# Side-chain swaps in a nanobody against a bacterial putative endonuclease

This site on a bacterial putative endonuclease posed a mixed chemical problem. Nonpolar side chains on a strand and a helix lay close to arginine, lysine and glutamate, so a binder had to cover hydrophobic surface while accommodating charges of both signs.

Target sequence: MPSSEWFLYLIRCSGGQLYTGITTDVERRFSEHKSGKGAKFLRGKGPLELVFQQQVGDRSAASRTEVRVKKMSKSDKEKMIISGTIKPAQT

Starting nanobody (VHH) sequence: EVQLVESGGGLVQPGGSLRLSCAASGFTEDSNHMSWVRQAPGKGLEWVATINLETGSPDYVDSVKGRFTISRDNAKKSLYLQMNSLRAEDTAVYYCAKYNYTKSAGGYRGQGTLVTVSS

Predicted structure:
Amino acid sequence: MPSSEWFLYLIRCSGGQLYTGITTDVERRFSEHKSGKGAKFLRGKGPLELVFQQQVGDRSAASRTEVRVKKMSKSDKEKMIISGTIKPAQT
Amino acid sequence: EVQLVESGGGLVQPGGSLRLSCAASGFTEDSNHMSWVRQAPGKGLEWVATINLETGSPDYVDSVKGRFTISRDNAKKSLYLQMNSLRAEDTAVYYCAKYNYTKSAGGYRGQGTLVTVSS
Repeated sequence: MPSSEWFLYLIRCSGGQLYTGITTDVERRFSEHKSGKGAKFLRGKGPLELVFQQQVGDRSAASRTEVRVKKMSKSDKEKMIISGTIKPAQT
Repeated sequence: EVQLVESGGGLVQPGGSLRLSCAASGFTEDSNHMSWVRQAPGKGLEWVATINLETGSPDYVDSVKGRFTISRDNAKKSLYLQMNSLRAEDTAVYYCAKYNYTKSAGGYRGQGTLVTVSS
């Protein structure tokens, strides 16, 4: 069965908070967040900035990656944004 | 054509102060945040501070709160980091960074300015 291509993305709020999500279409989902039709956490925290996106595989891979990234500290997420890549899983 | 140029690094004794500057040019996007990051010898990058360029609202890693102040001057397109009460652990190359992310990985970072805190 073919899998959709999934992306992990980060959005920075105007106050500096980072939101982690996964989607098959980053542009569409970001537009939904900007218009107030996305996550409740993001409402009223604009202007929003898309600050990271990376293709991460199928839905299962994306879900595992989302869990790992959500557990990261603010500092580690900022480092991920700077480097432009998700820190690989431990060896 | 995007350019970020850090300056103001140098050698300073523990307890001393330095003020870093970052000149930003060539940006055409609406990104509203800039950051300072650093890399100590033999270590990975560490996020230090971020500022919202429109509101001036800052955020800091815990280890520098109360000692460092991030600020900006939008007319000069400049970012600053005032570093007080410096410790040996603050020794690093300091970079300013700005992220604009439509389809590209990463963002923009200068070549850095070295800060050495040593007796």

All structures and binding outcomes here were computed, not measured. Numbering is sequential along each chain and follows no antibody scheme.

In the starting design, binder CDR1 and CDR2 met target R12, S14 and E49, and binder D59 formed a salt bridge with target K74. Framework residues V37, L45 and W47 lay against the target helix containing K74 and I82. In CDR3, Y99 rested on target I81 and I82, and Y101 on target L50, V51 and F52. Each variant was made from the running best and compared with it.

## 1. H33D

The CDR1 swap H33D was computed to be strongly unfavorable. Histidine had lain against target R12 and S14 and hydrogen-bonded to E49, whereas the variant could not be placed reliably on the target. Exchanging a hydrogen-bond donor for a carboxylate beside a glutamate was a plausible cause. The starting design remained the running best.

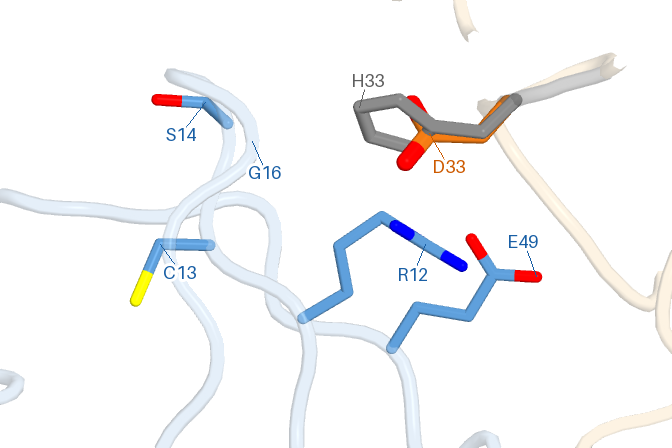
Binder H33D near target R12, S14 and E49, with the old side chain gray, the new one orange and target residues blue. These views use one predicted model apiece and draw its polar contacts as dashes; only those that persist from model to model count as bonds in the text.

## 2. T50W and D59Y

Together, the CDR2 swaps T50W and D59Y were expected to hurt. Binder T50 had only grazed target R12 and E78, while D59 had paired with target K74. No dependable binding geometry emerged for the variant. Two aromatic rings may have crowded the interface, but neither swap could be blamed individually, and both were dropped.

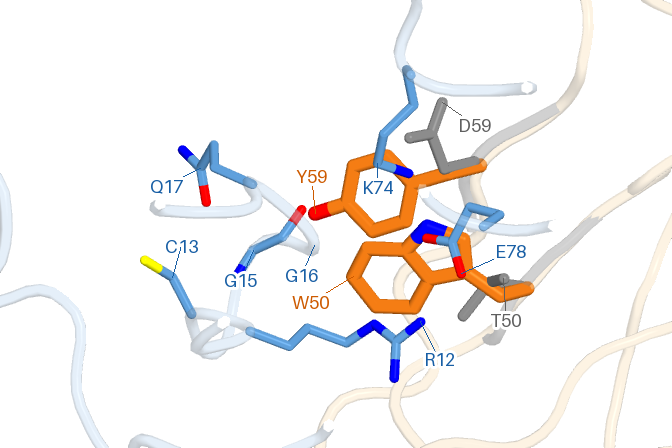
Binder T50W and D59Y, overlaid on the earlier design's pose, near target R12, K74 and E78.

## 3. N32L and Y101A

The predicted effect of N32L in CDR1 with Y101A in CDR3 was positive. Binder position 32 exchanged a backbone hydrogen bond to target E49 for packing against P47 and E49. Binder A101 still touched target L50, V51 and F52, and its backbone now hydrogen-bonded to the L50 backbone and to Q53.

Leucine probably suited the nonpolar proline ring, and alanine may have let CDR3 approach the strand, although their contributions could not be separated. This variant became the running best.

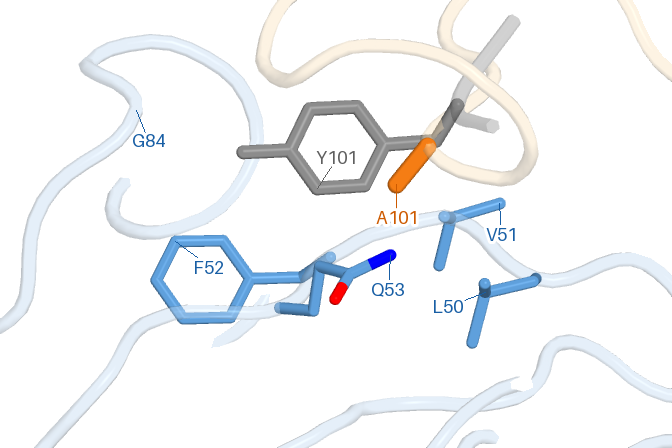
Binder Y101A beside target L50, V51, F52 and Q53.

## 4. L32Q and H33Y

The adjacent CDR1 swaps L32Q and H33Y were computed to be unfavorable and were not kept. Glutamine gave up the packing on target P47 and E49, leaving a backbone hydrogen bond to E49. Tyrosine bonded to the target C13 backbone instead of S14 and E49. Binder L45, N52 and A101 also lost interactions, suggesting a shift that extended beyond CDR1.

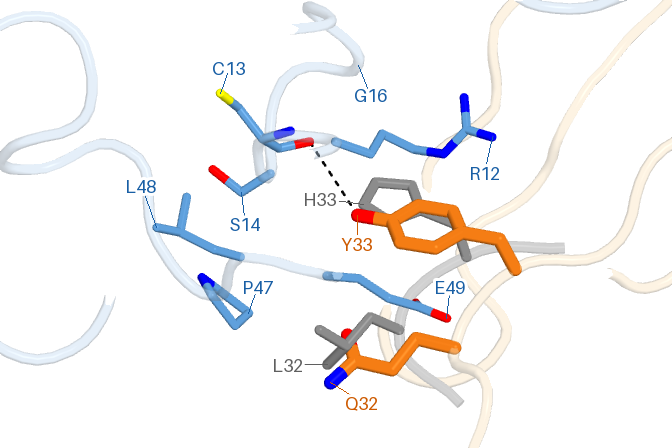
Binder L32Q and H33Y near target R12, C13, S14, P47 and E49.

## 5. H33D

Repeated on the design carrying L32 and A101, H33D was expected to hurt. Aspartate formed a salt bridge with target R12, but it lost histidine's hydrogen bonds to S14 and E49 and brought a negative charge close to E49. These costs apparently outweighed the new ion pair, and histidine stayed.

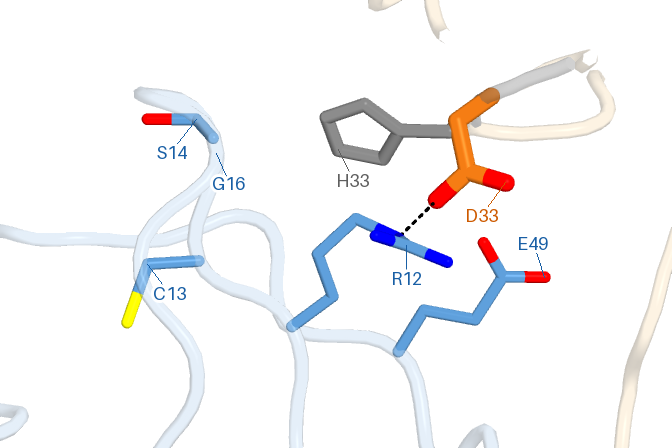
Binder H33D with target R12, S14 and E49.

## 6. D59Y and T102Y

Combining D59Y in CDR2 with T102Y in CDR3 had a negative predicted effect. Binder position 59 traded its salt bridge with target K74 for packing on G15 and G16 and a hydrogen bond to the G16 backbone. Binder Y102 leaned on target L50, which threonine had scarcely reached.

Meanwhile, binder H33 lost contact with target S14, and A101 lost its backbone bond to target L50. The rings may have gained their contacts at their neighbors' expense. Neither was retained.

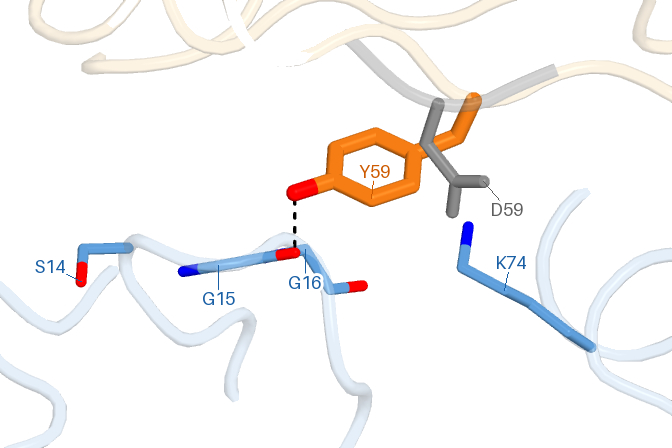
Binder D59Y near target G15, G16 and K74.

## 7. E54D

The CDR2 swap E54D was computed to be neutral. Neither glutamate nor aspartate made a persistent contact with the target, so shortening the side chain while keeping its charge presumably changed little. The running best kept E54.

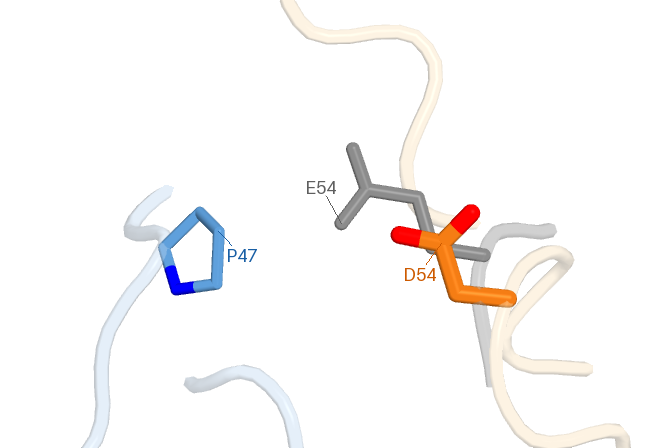
Binder E54D shown with target P47.

## 8. T50K

T50K, in CDR2, was expected to hurt severely and was discarded. In the running best, threonine sat against target R12, but with lysine no trustworthy pose was obtained. A long cationic side chain beside arginine could have caused both crowding and repulsion, though there were no modelled contacts to confirm this.

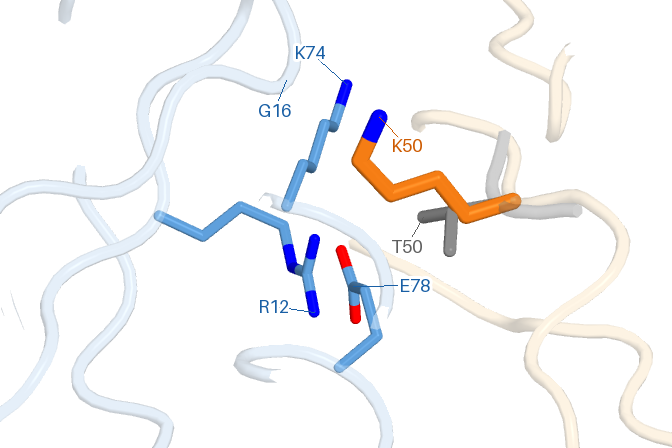
Binder T50K near target R12, K74 and E78.

## 9. L32Y and Y99H

The pairing of L32Y in CDR1 and Y99H in CDR3 was computed to be unfavorable. Binder Y32 preserved the packing on target P47 and E49 and added a backbone hydrogen bond to E49. Binder H99 kept target I81, left I82, and both touched V51 and bonded to its backbone.

Binder W47 and S104 gained contacts, but A101 lost its packing on target V51 and F52 and its backbone bond to L50. That looser fit along the strand may have outweighed the gains. The running best was unchanged.

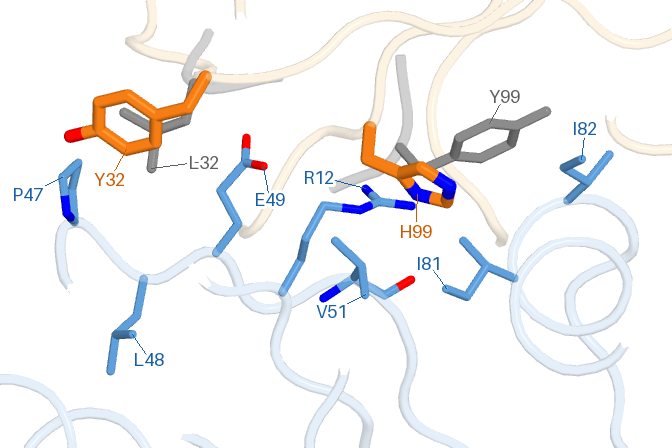
Binder L32Y and Y99H with target P47, E49, V51, I81 and I82.

## 10. Y99A

The predicted effect of Y99A alone was strongly positive. Tyrosine had covered target I81 and I82, whereas alanine touched V51. Other CDR3 residues took over target I82: binder A97 packed against it, and G107 formed a backbone-to-backbone hydrogen bond with it.

Removing the ring probably let the loop settle against the end of the helix. The backbone bond between binder A101 and target L50 disappeared, so it was evidently not essential. This variant became the running best.

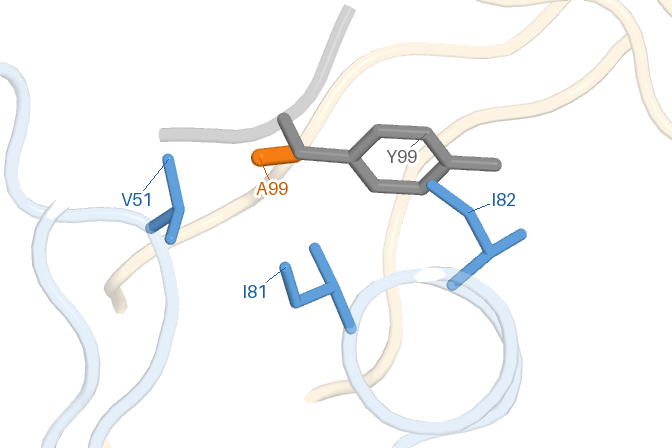
Binder Y99A beside target V51, I81 and I82.

## 11. H33Y and N52L

H33Y in CDR1 together with N52L in CDR2 was expected to hurt. Tyrosine hydrogen-bonded to the backbones of target C13, S14 and P47, but lacked histidine's bond to E49. Leucine touched target P47 and could not replace asparagine's bond to the S14 backbone. Binder L45 and W47 also lost contacts with the target helix. The added hydrogen bonds apparently did not compensate, and the pair was set aside.

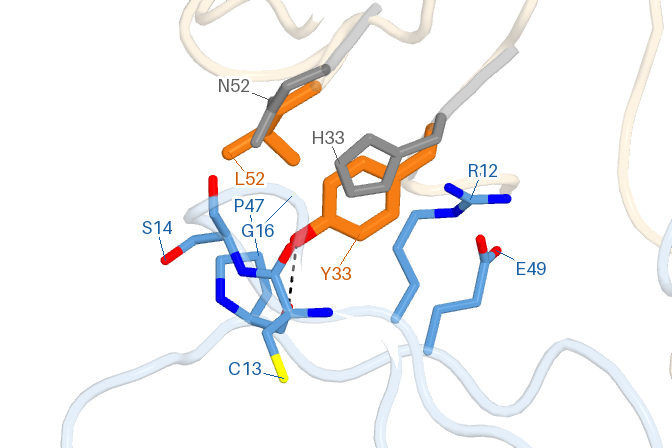
Binder H33Y and N52L near target C13, S14, P47 and E49.

## 12. D59N and G107L

D59N in CDR2 with G107L in CDR3 was computed to be highly unfavorable. Asparagine lost the salt bridge but still touched target K74, and it bonded to the G15 backbone. Binder L107 packed against target I82, while the backbone bond to I82 and the packing from binder A97 both vanished.

Glycine may have allowed a close approach that leucine could not, although this variant did not isolate that swap. Neither was carried forward.

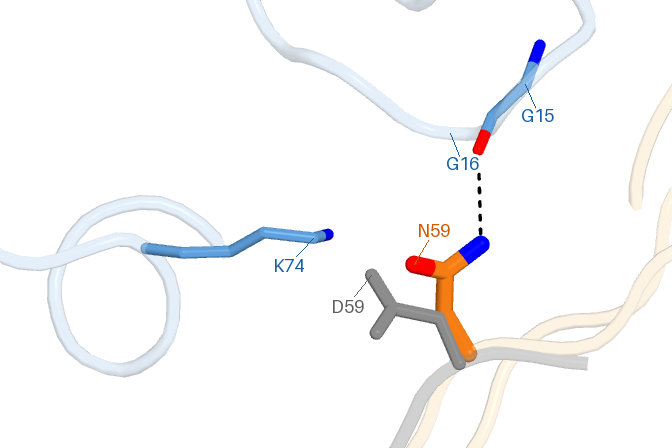
Binder D59N near target G15, G16 and K74.

## 13. L32V

For the CDR1 swap L32V, the predicted effect was negative. Valine lost leucine's packing on target P47 and E49 and made only a backbone hydrogen bond to E49. Binder S31 gained a bond to target E49, but binder H33 lost its hold on target S14. The shorter, β-branched side chain seemed to lack the necessary reach, and leucine stayed.

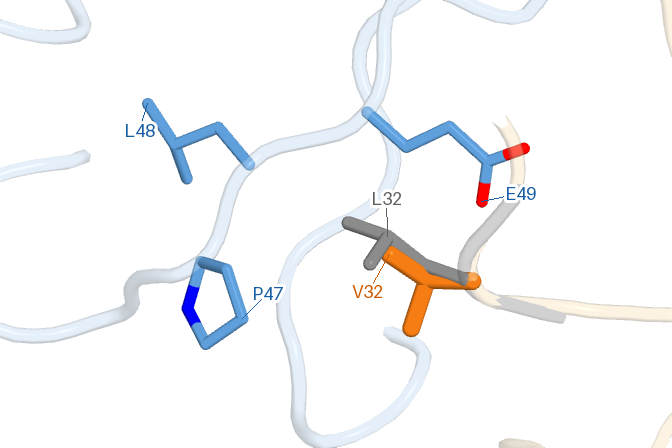
Binder L32V beside target P47, L48 and E49.

## 14. D59K

The CDR2 charge reversal D59K was expected to make little difference. Lysine lay against target K74 in place of the salt bridge, and binder G107 gained a backbone bond to target I81. The ion pair may have been worth little, as is common for those exposed to water, or the new bond may have offset its loss. The running best kept D59.

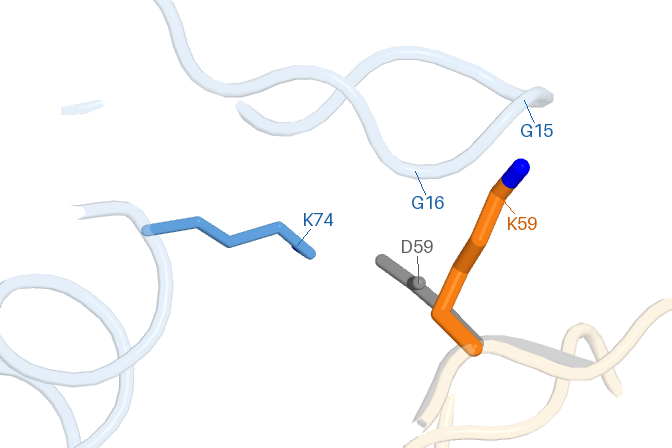
Binder D59K near target G15, G16 and K74.

## 15. H33F and K103D

H33F in CDR1 with K103D in CDR3 was computed to be unfavorable and was not adopted. Phenylalanine contacted target R12, C13, S14 and G16 but could form neither of histidine's hydrogen bonds. Binder K103 had lain along target F7 and Q53, whereas the shorter aspartate only brushed Q53. Binder L45 also left target I82. Either swap could have been responsible.

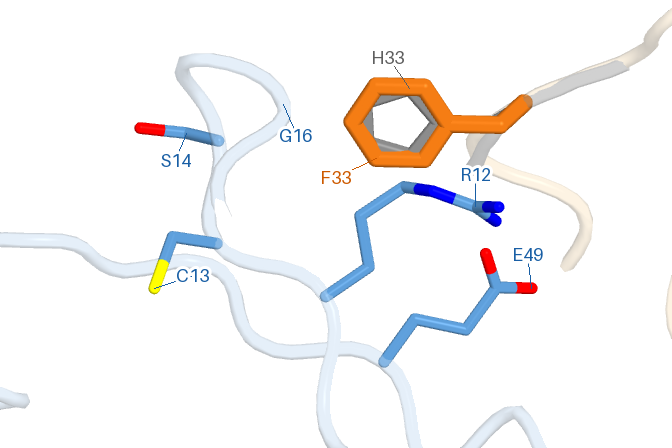
Binder H33F with target R12, C13, S14, G16 and E49.

## 16. H33S

The predicted effect of H33S in CDR1 was neutral. Serine still touched target R12 and hydrogen-bonded to both R12 and E49, with a further bond from its backbone to E49. These interactions perhaps balanced the loss of the bonds from binder positions 33 and 52 to target S14, and the approach of binder D59 to the like-charged target E78. Histidine was retained.

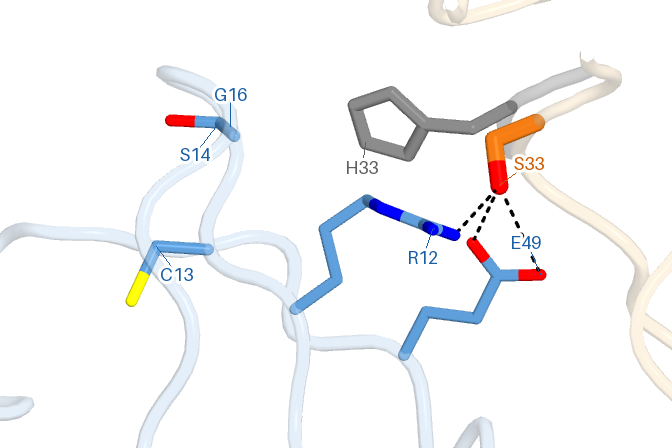
Binder H33S near target R12, S14 and E49.

## What this target wants from a binder

The overall best was variant 10, carrying N32L, Y99A and Y101A. Together these swaps were computed to be strongly favorable relative to the start, and the interface was predicted with confidence.

Final sequence: EVQLVESGGGLVQPGGSLRLSCAASGFTEDSLHMSWVRQAPGKGLEWVATINLETGSPDYVDSVKGRFTISRDNAKKSLYLQMNSLRAEDTAVYYCAKANATKSAGGYRGQGTLVTVSS

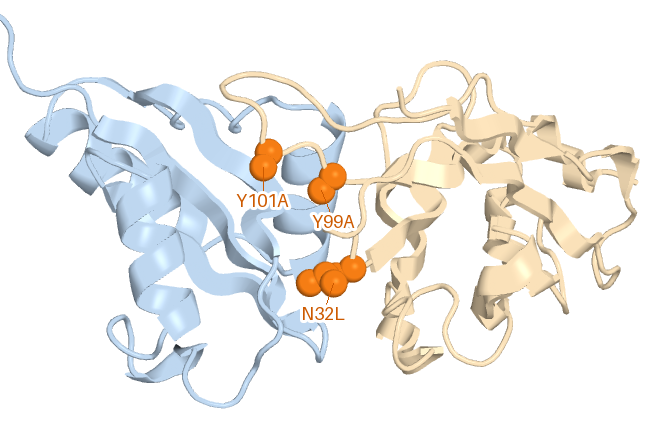
The final complex, with the target pale blue, the binder pale orange and side chains that differ from the start as orange spheres.

The predictions favored small CDR3 side chains that let the loop's backbone meet the target. Binder A99 and A101 covered the target strand around V51, while A97 and G107 engaged target I82, and K103 and S104 engaged target Q53. Alanine at 99 had the clearest support, since it was tested alone. Framework L45 and W47 completed the cover of the helix.

In CDR1, the predictions favored a nonpolar side chain at 32 long enough to reach target P47, and histidine or serine at 33 to hydrogen-bond with target E49. In CDR2, compact T50 sat against target R12 and polar N52 bonded to the target S14 backbone. Binder position 59 tolerated either charge, and 54 either acid.

The predictions disfavored aspartate at binder position 33, lysine at 50 and valine at 32. Less certainly, because they came in paired swaps, they also disfavored tyrosine or phenylalanine at 33, large aromatics at 50 and 59, and leucine in place of G107.